The target was a bacterial DUF3883 domain-containing protein.

Target sequence: MNPLAVIKAKRQHLARMANQSGALGELSALADMEHWVPRPRGVGLKVLLSALSETGVVIKGSSFDAIAFPTSEQIDFTNHVAVRTALPRMTFIEIKTANQERVRPGFTGFFFALTEGEIAASDALKERHRVALYNNVSGELLLTSVPEILARTKSMNWQLSVQL

Starting minibinder sequence: SDREEKYYKLMYDIAKKVGGDKLSEGDVIDIALNMAKVAEDKLEWAEEFGISEEDIQEVLIYLLKQFIKNFIESL

Folding the sequences together gives this model.
């Protein structure tokens, strides 16, 4: 199952439980996800990446998991004209889920990977590439970015692969 | 993708065996999810430069073992 669908189902349950005022930040994040769609597959992904390339932006398909829209949209991702027209309204979301018990509120202690593709997508898309951290144990969601993550890291381990 | 799912299952199995009692089920899931993304990223790079999946697989297993080691050391 796509990680967005799992998160949406769990957060709908939490929203019903948090109808009281004590979780306004989390309710705002749930509202933001309401108009997110999963990354298209196959031809739809190829059309999307091609449409981005026409605007001068080249990103890897693995650099995001979902697309956020400001309002509800139903886009045929196999239709290049439809995709190209909708492109300015898209924000590309990478989702990192946490099942680690050590993760504290605000995602302190979360150990995860950022790929070269995700970092490059953040550079190319700026504000239109975001990282959603989701705690599958607590239900906490933090919408952040690669620059914001890098600014708060305690440590990094960089691995480079080469061919001569 | 089907390839990302394939590598998730592969990474999960290896992480479970290598981690033994040191890793919880949640840890293994997170390691496998992260390494499947790393694998897809490296495989996309390999395709661009004509490097076969077979040639890069040993690199991916090496990276998985390093990721597990670093994960455990950070506990």
């Amino acid at each position: 199952m796509n990680p967005l669908a799992v998160i949406k189902a769990k957060r709908q349950h939490l929203a019903r439980m948090a109808n009281q005022s004590g979780a306004l930040g989390e309710l705002s994040a749930l509202a933001d996800m309401e108009h997110w769609v999963p990354r298209p597959r196959g031809v739809g992904l190829k059309v999307l990446l091609s449409a981005l390339s026409e605007t001068g932006v080249v990103i890897k398909g693995s650099s995001f998991d979902a697309i956020a829209f400001p309002t509800s949209e139903q886009i045929d991702f196999t239709n290049h004209v439809a995709v190209r027209t909708a492109l300015p309204r898209m924000t590309f979301i990478e989702i990192k889920t946490a099942n680690q018990e050590r993760v504290r509120p605000g995602f302190t202690g979360f150990f995860f990977a950022l790929t070269e593709g995700e970092i490059a997508a953040s550079d190319a898309l700026k504000e239109r590439h975001r990282v959603a951290l989701y705690n599958n144990v607590s239900g906490e969601l933090l919408l952040t970015s690669v620059p914001e993550i890098l600014a708060r890291t305690k440590s990094m381990n960089w691995q480079l692969s080469v061919q001569l | 993708s089907d390839r990302e799912e394939k590598y998730y299952k592969l990474m999960y199995d290896i992480a479970k065996k290598v981690g033994g009692d040191k890793l919880s089920e949640g840890d293994v899931i997170d390691i496998a999810l992260n390494m499947a993304k790393v694998a897809e990223d490296k495989l996309e790079w390999a395709e661009e430069f004509g490097i076969s999946e077979e040639d890069i697989q040993e690199v991916l297993i090496y990276l998985l073992k390093q990721f597990i080691k670093n994960f455990i050391e950070s506990l």

All structures and effects on binding were computed, not measured, with each outcome reflecting a structure prediction model's assessment of the interface.

The first candidate, Asp30→Phe, was predicted to bind far more weakly than the starting design. On the binder's second helix, Asp30 had rested against target Ala98 and hydrogen-bonded to the backbones and side chains of target Asn99 and Gln100. The mutant could not be placed reliably, plausibly because a bulky phenyl ring cannot supply those bonds.

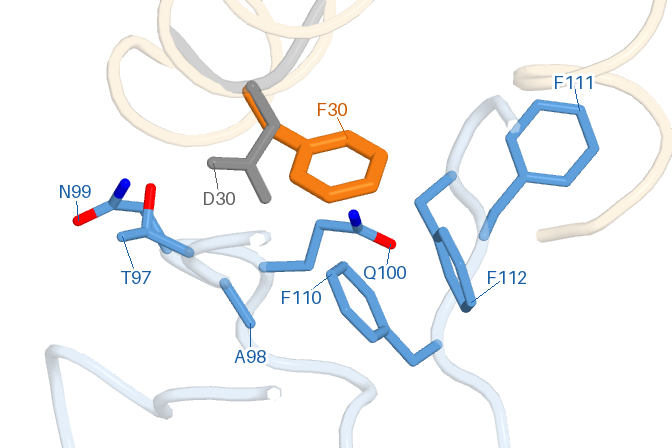
Asp30→Phe overlaid on the earlier pose, with the old side chain in gray, the new one in orange and target residues, including Asn99 and Gln100, in blue. Only one of the repeated predictions is pictured each time, with dashes for its possible hydrogen bonds; only those that persist from model to model count as bonds in the text.

Asp30→Thr was expected to reduce affinity, and its binding geometry was also uncertain. Threonine is small and can hydrogen-bond, so the target's Asn99 and Gln100 loop seemed to need something more specific, perhaps the reach or charge of aspartate.

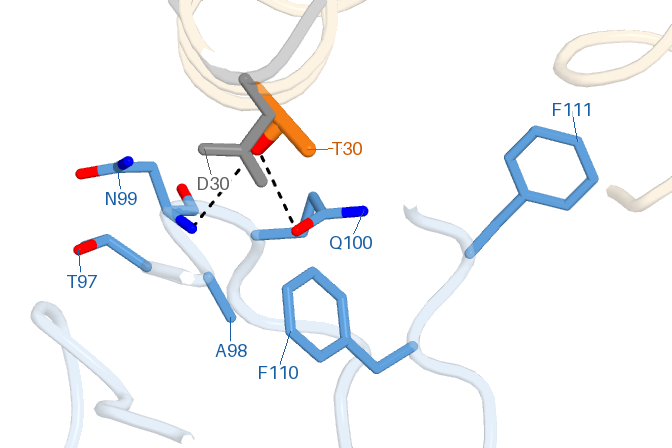
Asp30→Thr beside target Ala98, Asn99 and Gln100.

Asp30→Tyr + Asp41→Glu was computed to be highly unfavorable. Asp41, further along helix 2, had formed a salt bridge with target Lys60 and a hydrogen bond to the backbone of target Gly117. No dependable complex emerged. Losing Asp30 might have been enough, leaving the effect of the longer acid unknown.

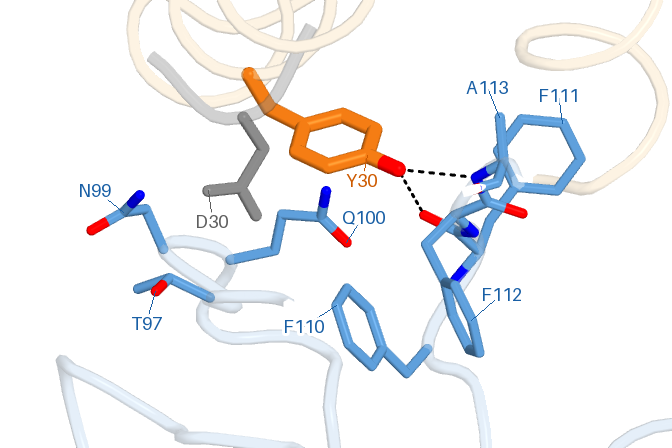
Asp30→Tyr among target Asn99, Gln100 and Phe111.

Phe71→Tyr was predicted to bind more tightly. This helix 3 ring kept its contacts with target Gln100, Arg102 and Phe111 and gained a hydrogen bond to Gln100. The hydroxyl probably suited a site that was partly aromatic and partly polar. Although binder Asp41 lost its bonds to target Lys60, this candidate became the working design.

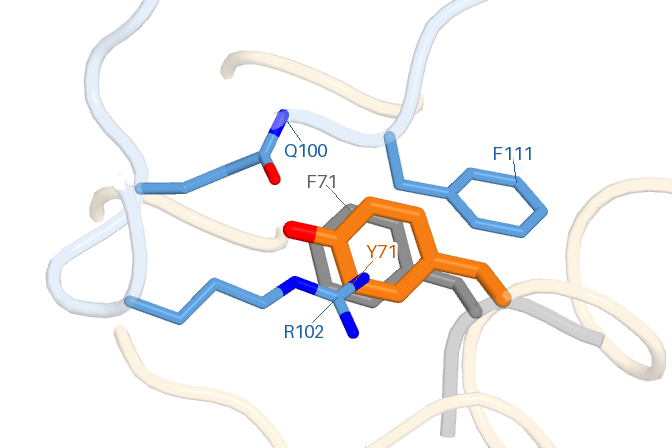
Phe71→Tyr with target Gln100, Arg102 and Phe111.

Phe67→Ile was predicted to diminish binding sharply relative to the working design. Phe67, on helix 3, had lain across target Phe111, Phe112 and Ala113, whereas isoleucine reached only Phe111. The binder shifted, and its Glu44 lost contacts with target Ser62. A smaller, branched side chain apparently could not cover the same surface as a flat ring.

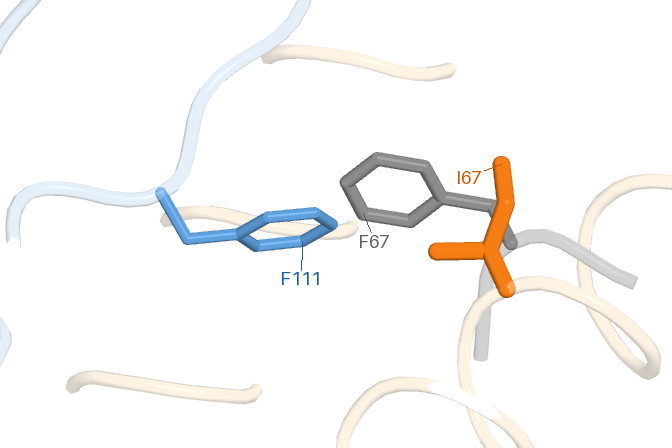
Phe67→Ile near target Phe111, with the old binder overlaid on the new pose.

Asp55→Ala + Leu75→Ala was expected to leave affinity essentially unchanged. Asp55 in helix 3 had only grazed target Leu164, and alanine there made no lasting contact. At the binder's end, leucine and alanine alike just brushed target Arg102. Both side chains seemed dispensable, and the mutations were not kept.

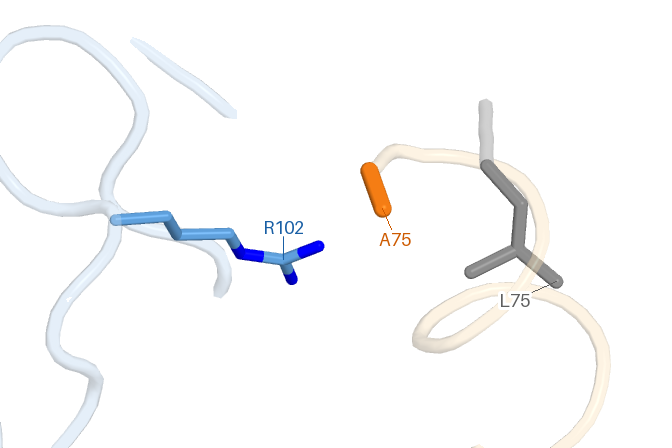
Leu75→Ala next to target Arg102.

Asp55→Ile + Leu63→Arg was predicted to bind much more weakly. Ile55 found no stable partner, while position 63, also on helix 3, traded packing against target Leu160 for a hydrogen bond to its backbone. Binder Trp45 lost contact with target Glu116. These modest changes did not readily explain so large a loss.

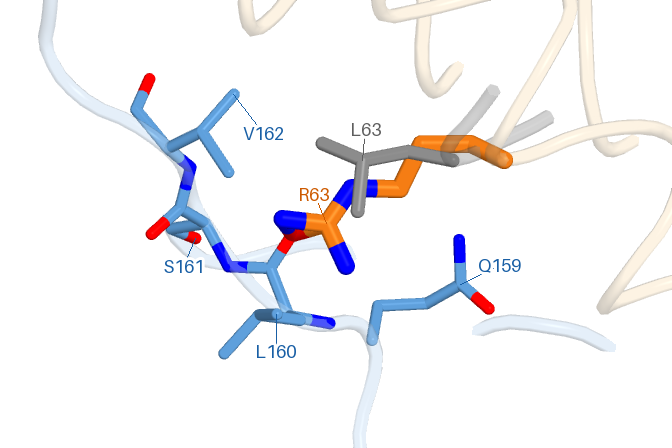
Leu63→Arg alongside target Gln159, Leu160, Ser161 and Val162.

For Asn34→Phe + Asp41→Glu, a steep reduction in affinity was expected. Asn34, on helix 2, had nestled against target Phe112 and Ala113 and hydrogen-bonded to the latter's backbone, while Asp41 bonded to the backbone of target Gly117. The mutant's placement was uncertain. Short polar groups may fit these close approaches best, but neither mutation was tested alone.

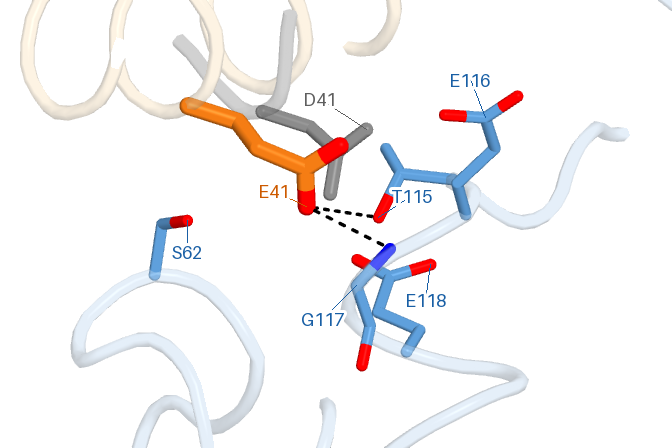
Asp41→Glu near target Thr115, Glu116 and Gly117.

Glu4→Arg + Phe67→Tyr was predicted to boost binding. On helix 1, Glu4 had made only glancing contact with target Arg39. Arg4 formed a salt bridge with target Asp65, despite lying near the like charge of Arg39, and Tyr67 preserved the ring's contacts with target Phe111, Phe112 and Ala113. The new ion pair was a plausible contributor, though its effect was not isolated. Both mutations entered the working design.

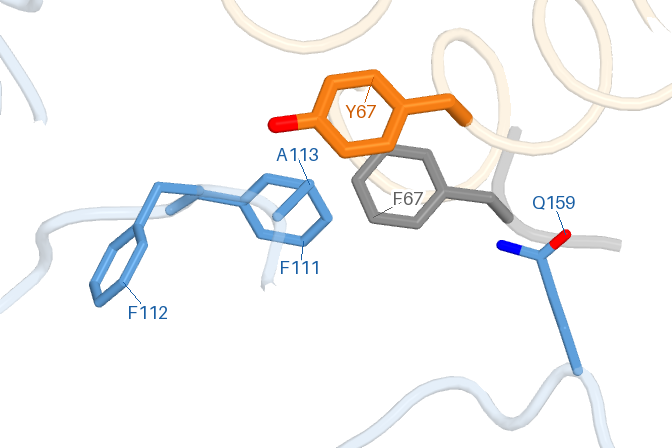
Phe67→Tyr with target Phe111, Phe112, Ala113 and Gln159.

Tyr71→Ser + Ser74→Leu was computed to be roughly neutral. Both helix 3 positions still touched target Phe111, but the hydrogen bonds from Tyr71 to target Gln100 and from Ser74 to target Arg102 disappeared. Arg102 instead bonded to the backbone of binder Ser71 and paired with binder Asp27, which may have compensated. The working design stayed as it was.

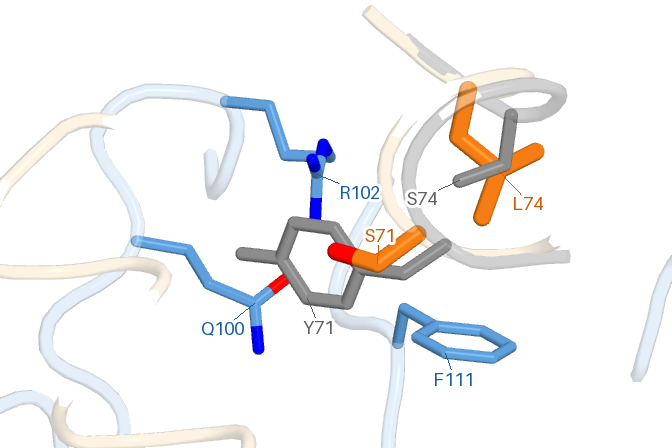
Tyr71→Ser + Ser74→Leu beside target Gln100, Arg102 and Phe111.

Arg4→Tyr + Ile29→Ser was predicted to bind far more weakly, and it gave no trustworthy complex. Tyrosine could not reproduce the salt bridge to target Asp65. Ile29, on helix 2, had only skimmed target Ser21 and Asn99, but its hydrophobic bulk might have supported the binder's own fold. Either mutation could have been responsible.

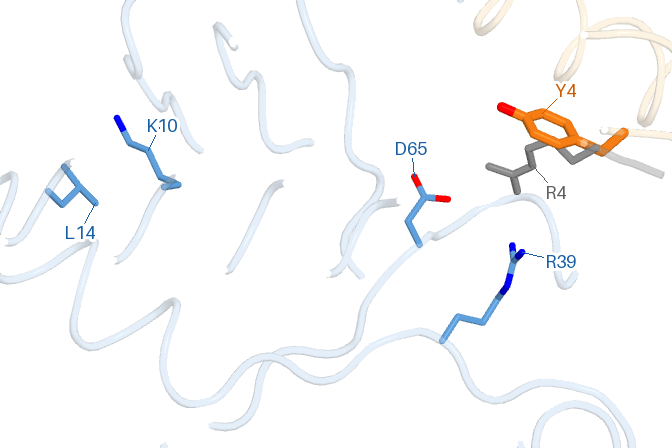
Arg4→Tyr among target Lys10, Leu14, Arg39 and Asp65.

Glu48→Tyr + Ser74→Trp was expected to reduce affinity. Glu48, on helix 2, had formed a salt bridge with target Lys60, whereas tyrosine made no persistent contact. Trp74 lay against target Phe111 and Ser155 and kept the backbone bond to target Arg102, but lost the bond from serine's hydroxyl. The added bulk apparently did not repay the lost polar interactions.

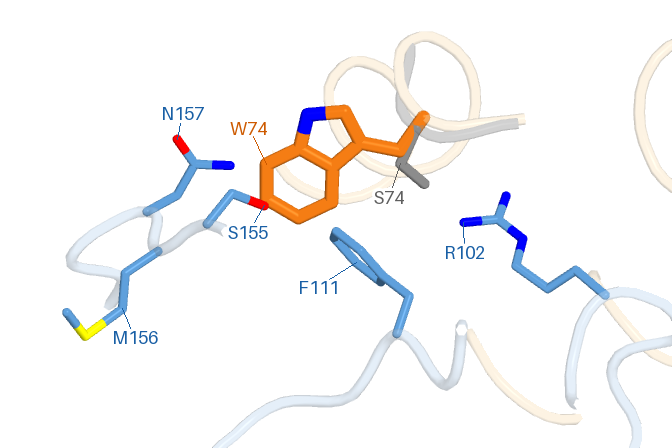
Ser74→Trp near target Arg102, Phe111 and Ser155.

Glu40→Leu + Lys42→Tyr was computed to be strongly unfavorable. Within helix 2, Glu40 had leaned on target Ser62, and Lys42 had paired with target Glu116. Replacing charged residues with more hydrophobic ones may have suited this polar surface poorly, but without a reliable binding geometry the cause remained unclear.

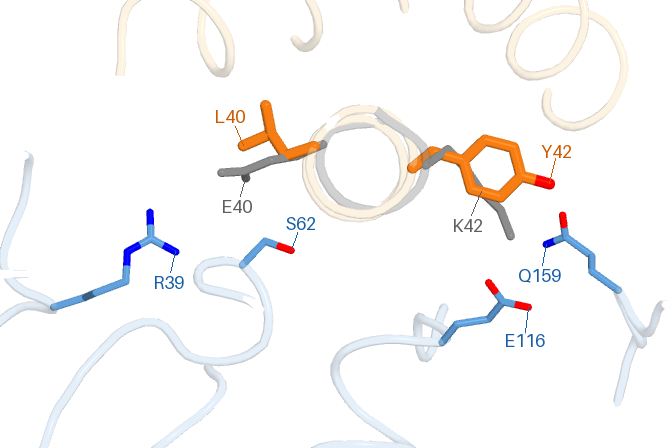
Glu40→Leu + Lys42→Tyr overlaid on the earlier pose, with target Arg39, Ser62, Glu116 and Gln159.

Glu40→Ser + Tyr67→Leu was predicted to diminish binding greatly. The mutations shortened the side chain beside target Ser62 and removed the ring spanning target Phe111, Phe112 and Ala113, and no convincing complex resulted. This agreed with the aromatic preference suggested by Phe67→Ile, although the change at position 40 could also have contributed.

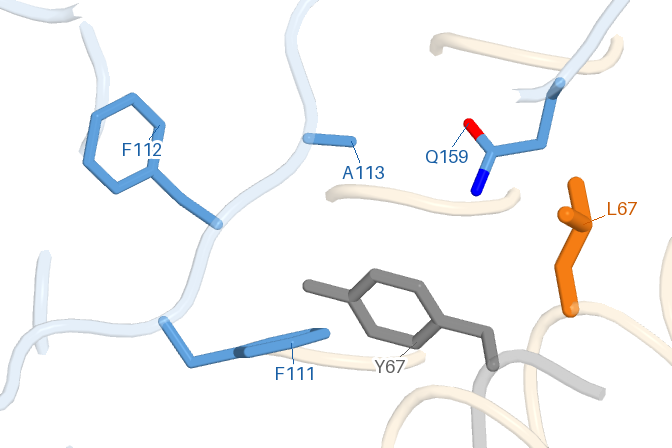
Tyr67→Leu with target Phe111, Phe112 and Ala113.

Leu63→Glu + Asn70→Leu was expected to enhance affinity. On helix 3, Leu63 had rested against target Gln159 in the working design, and Glu63 now hydrogen-bonded to that residue through its own backbone. Leu70 touched target Asn157, as asparagine had. The contacts offered little explanation, though leucine's greater tendency to form helices might have helped. Both mutations were carried forward.

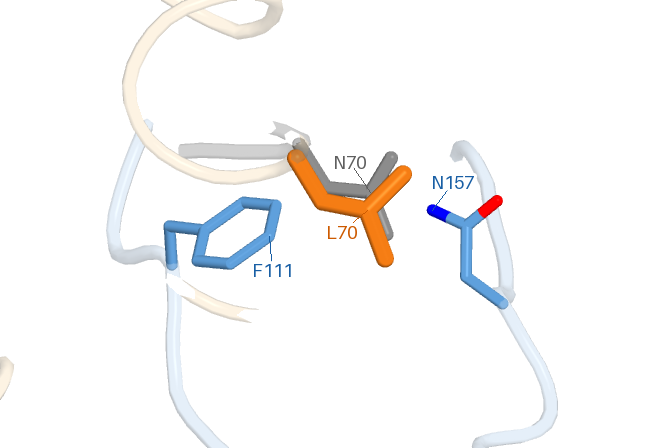
Asn70→Leu beside target Phe111 and Asn157.

Glu48→Leu was predicted to bind more weakly. The salt bridge to target Lys60 vanished, and leucine found no consistent contact in its place. As a single mutation, this suggested more directly than the earlier tyrosine substitution that the charge pair was useful. Glu48 was retained.

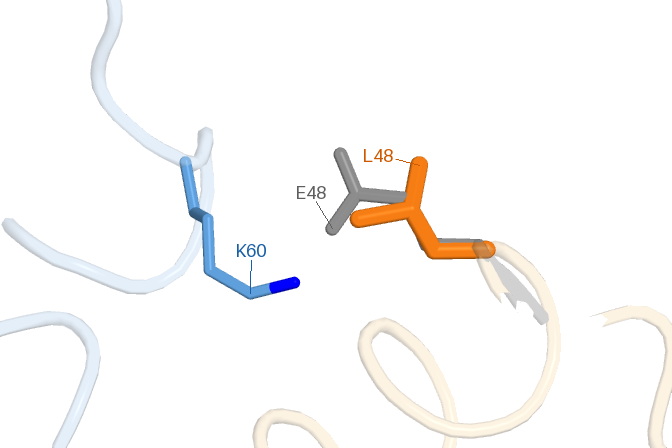
Glu48→Leu next to target Lys60.

The best design overall carried Glu4→Arg + Leu63→Glu + Phe67→Tyr + Asn70→Leu + Phe71→Tyr. It was predicted to bind far more tightly than the starting design, with a confidently modelled interface.

Final sequence: SDRREKYYKLMYDIAKKVGGDKLSEGDVIDIALNMAKVAEDKLEWAEEFGISEEDIQEVLIYELKQYIKLYIESL

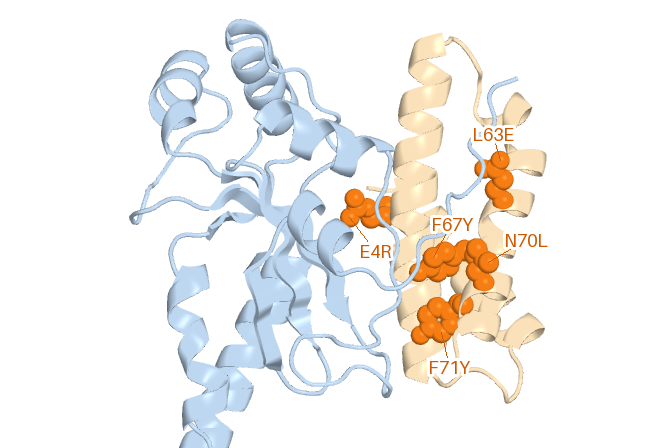
The final complex, with the target in pale blue, the binder in pale orange and side chains that differ from the start as orange spheres.

Taken together, the predictions favored a binder with a largely polar helix 2. The clearest preferences were aspartate at 30, hydrogen-bonding to target Asn99 and Gln100, and glutamate at 48, paired with target Lys60. The best design also kept Asn34 and Asp41 bonded to the target's backbone and Glu40 against target Ser62, though these were only mutated in pairs. Binder Lys37 bridged target Asp65 and Glu94 but was never varied.

On helix 3, the predictions favored aromatic rings around target Phe111: phenylalanine or tyrosine at 67, and tyrosine over phenylalanine at 71, where it could bond to target Gln100. Arg4, facing target Asp65, was favored together with Tyr67, as was Glu63 with Leu70. Positions 55 and 75 tolerated alanine, and Ser71 was tolerated alongside Leu74. The changes to avoid, by these predictions, were replacing Asp30, putting an aliphatic side chain at 67, and exchanging helix 2's hydrogen bonds and salt bridges for hydrophobic bulk.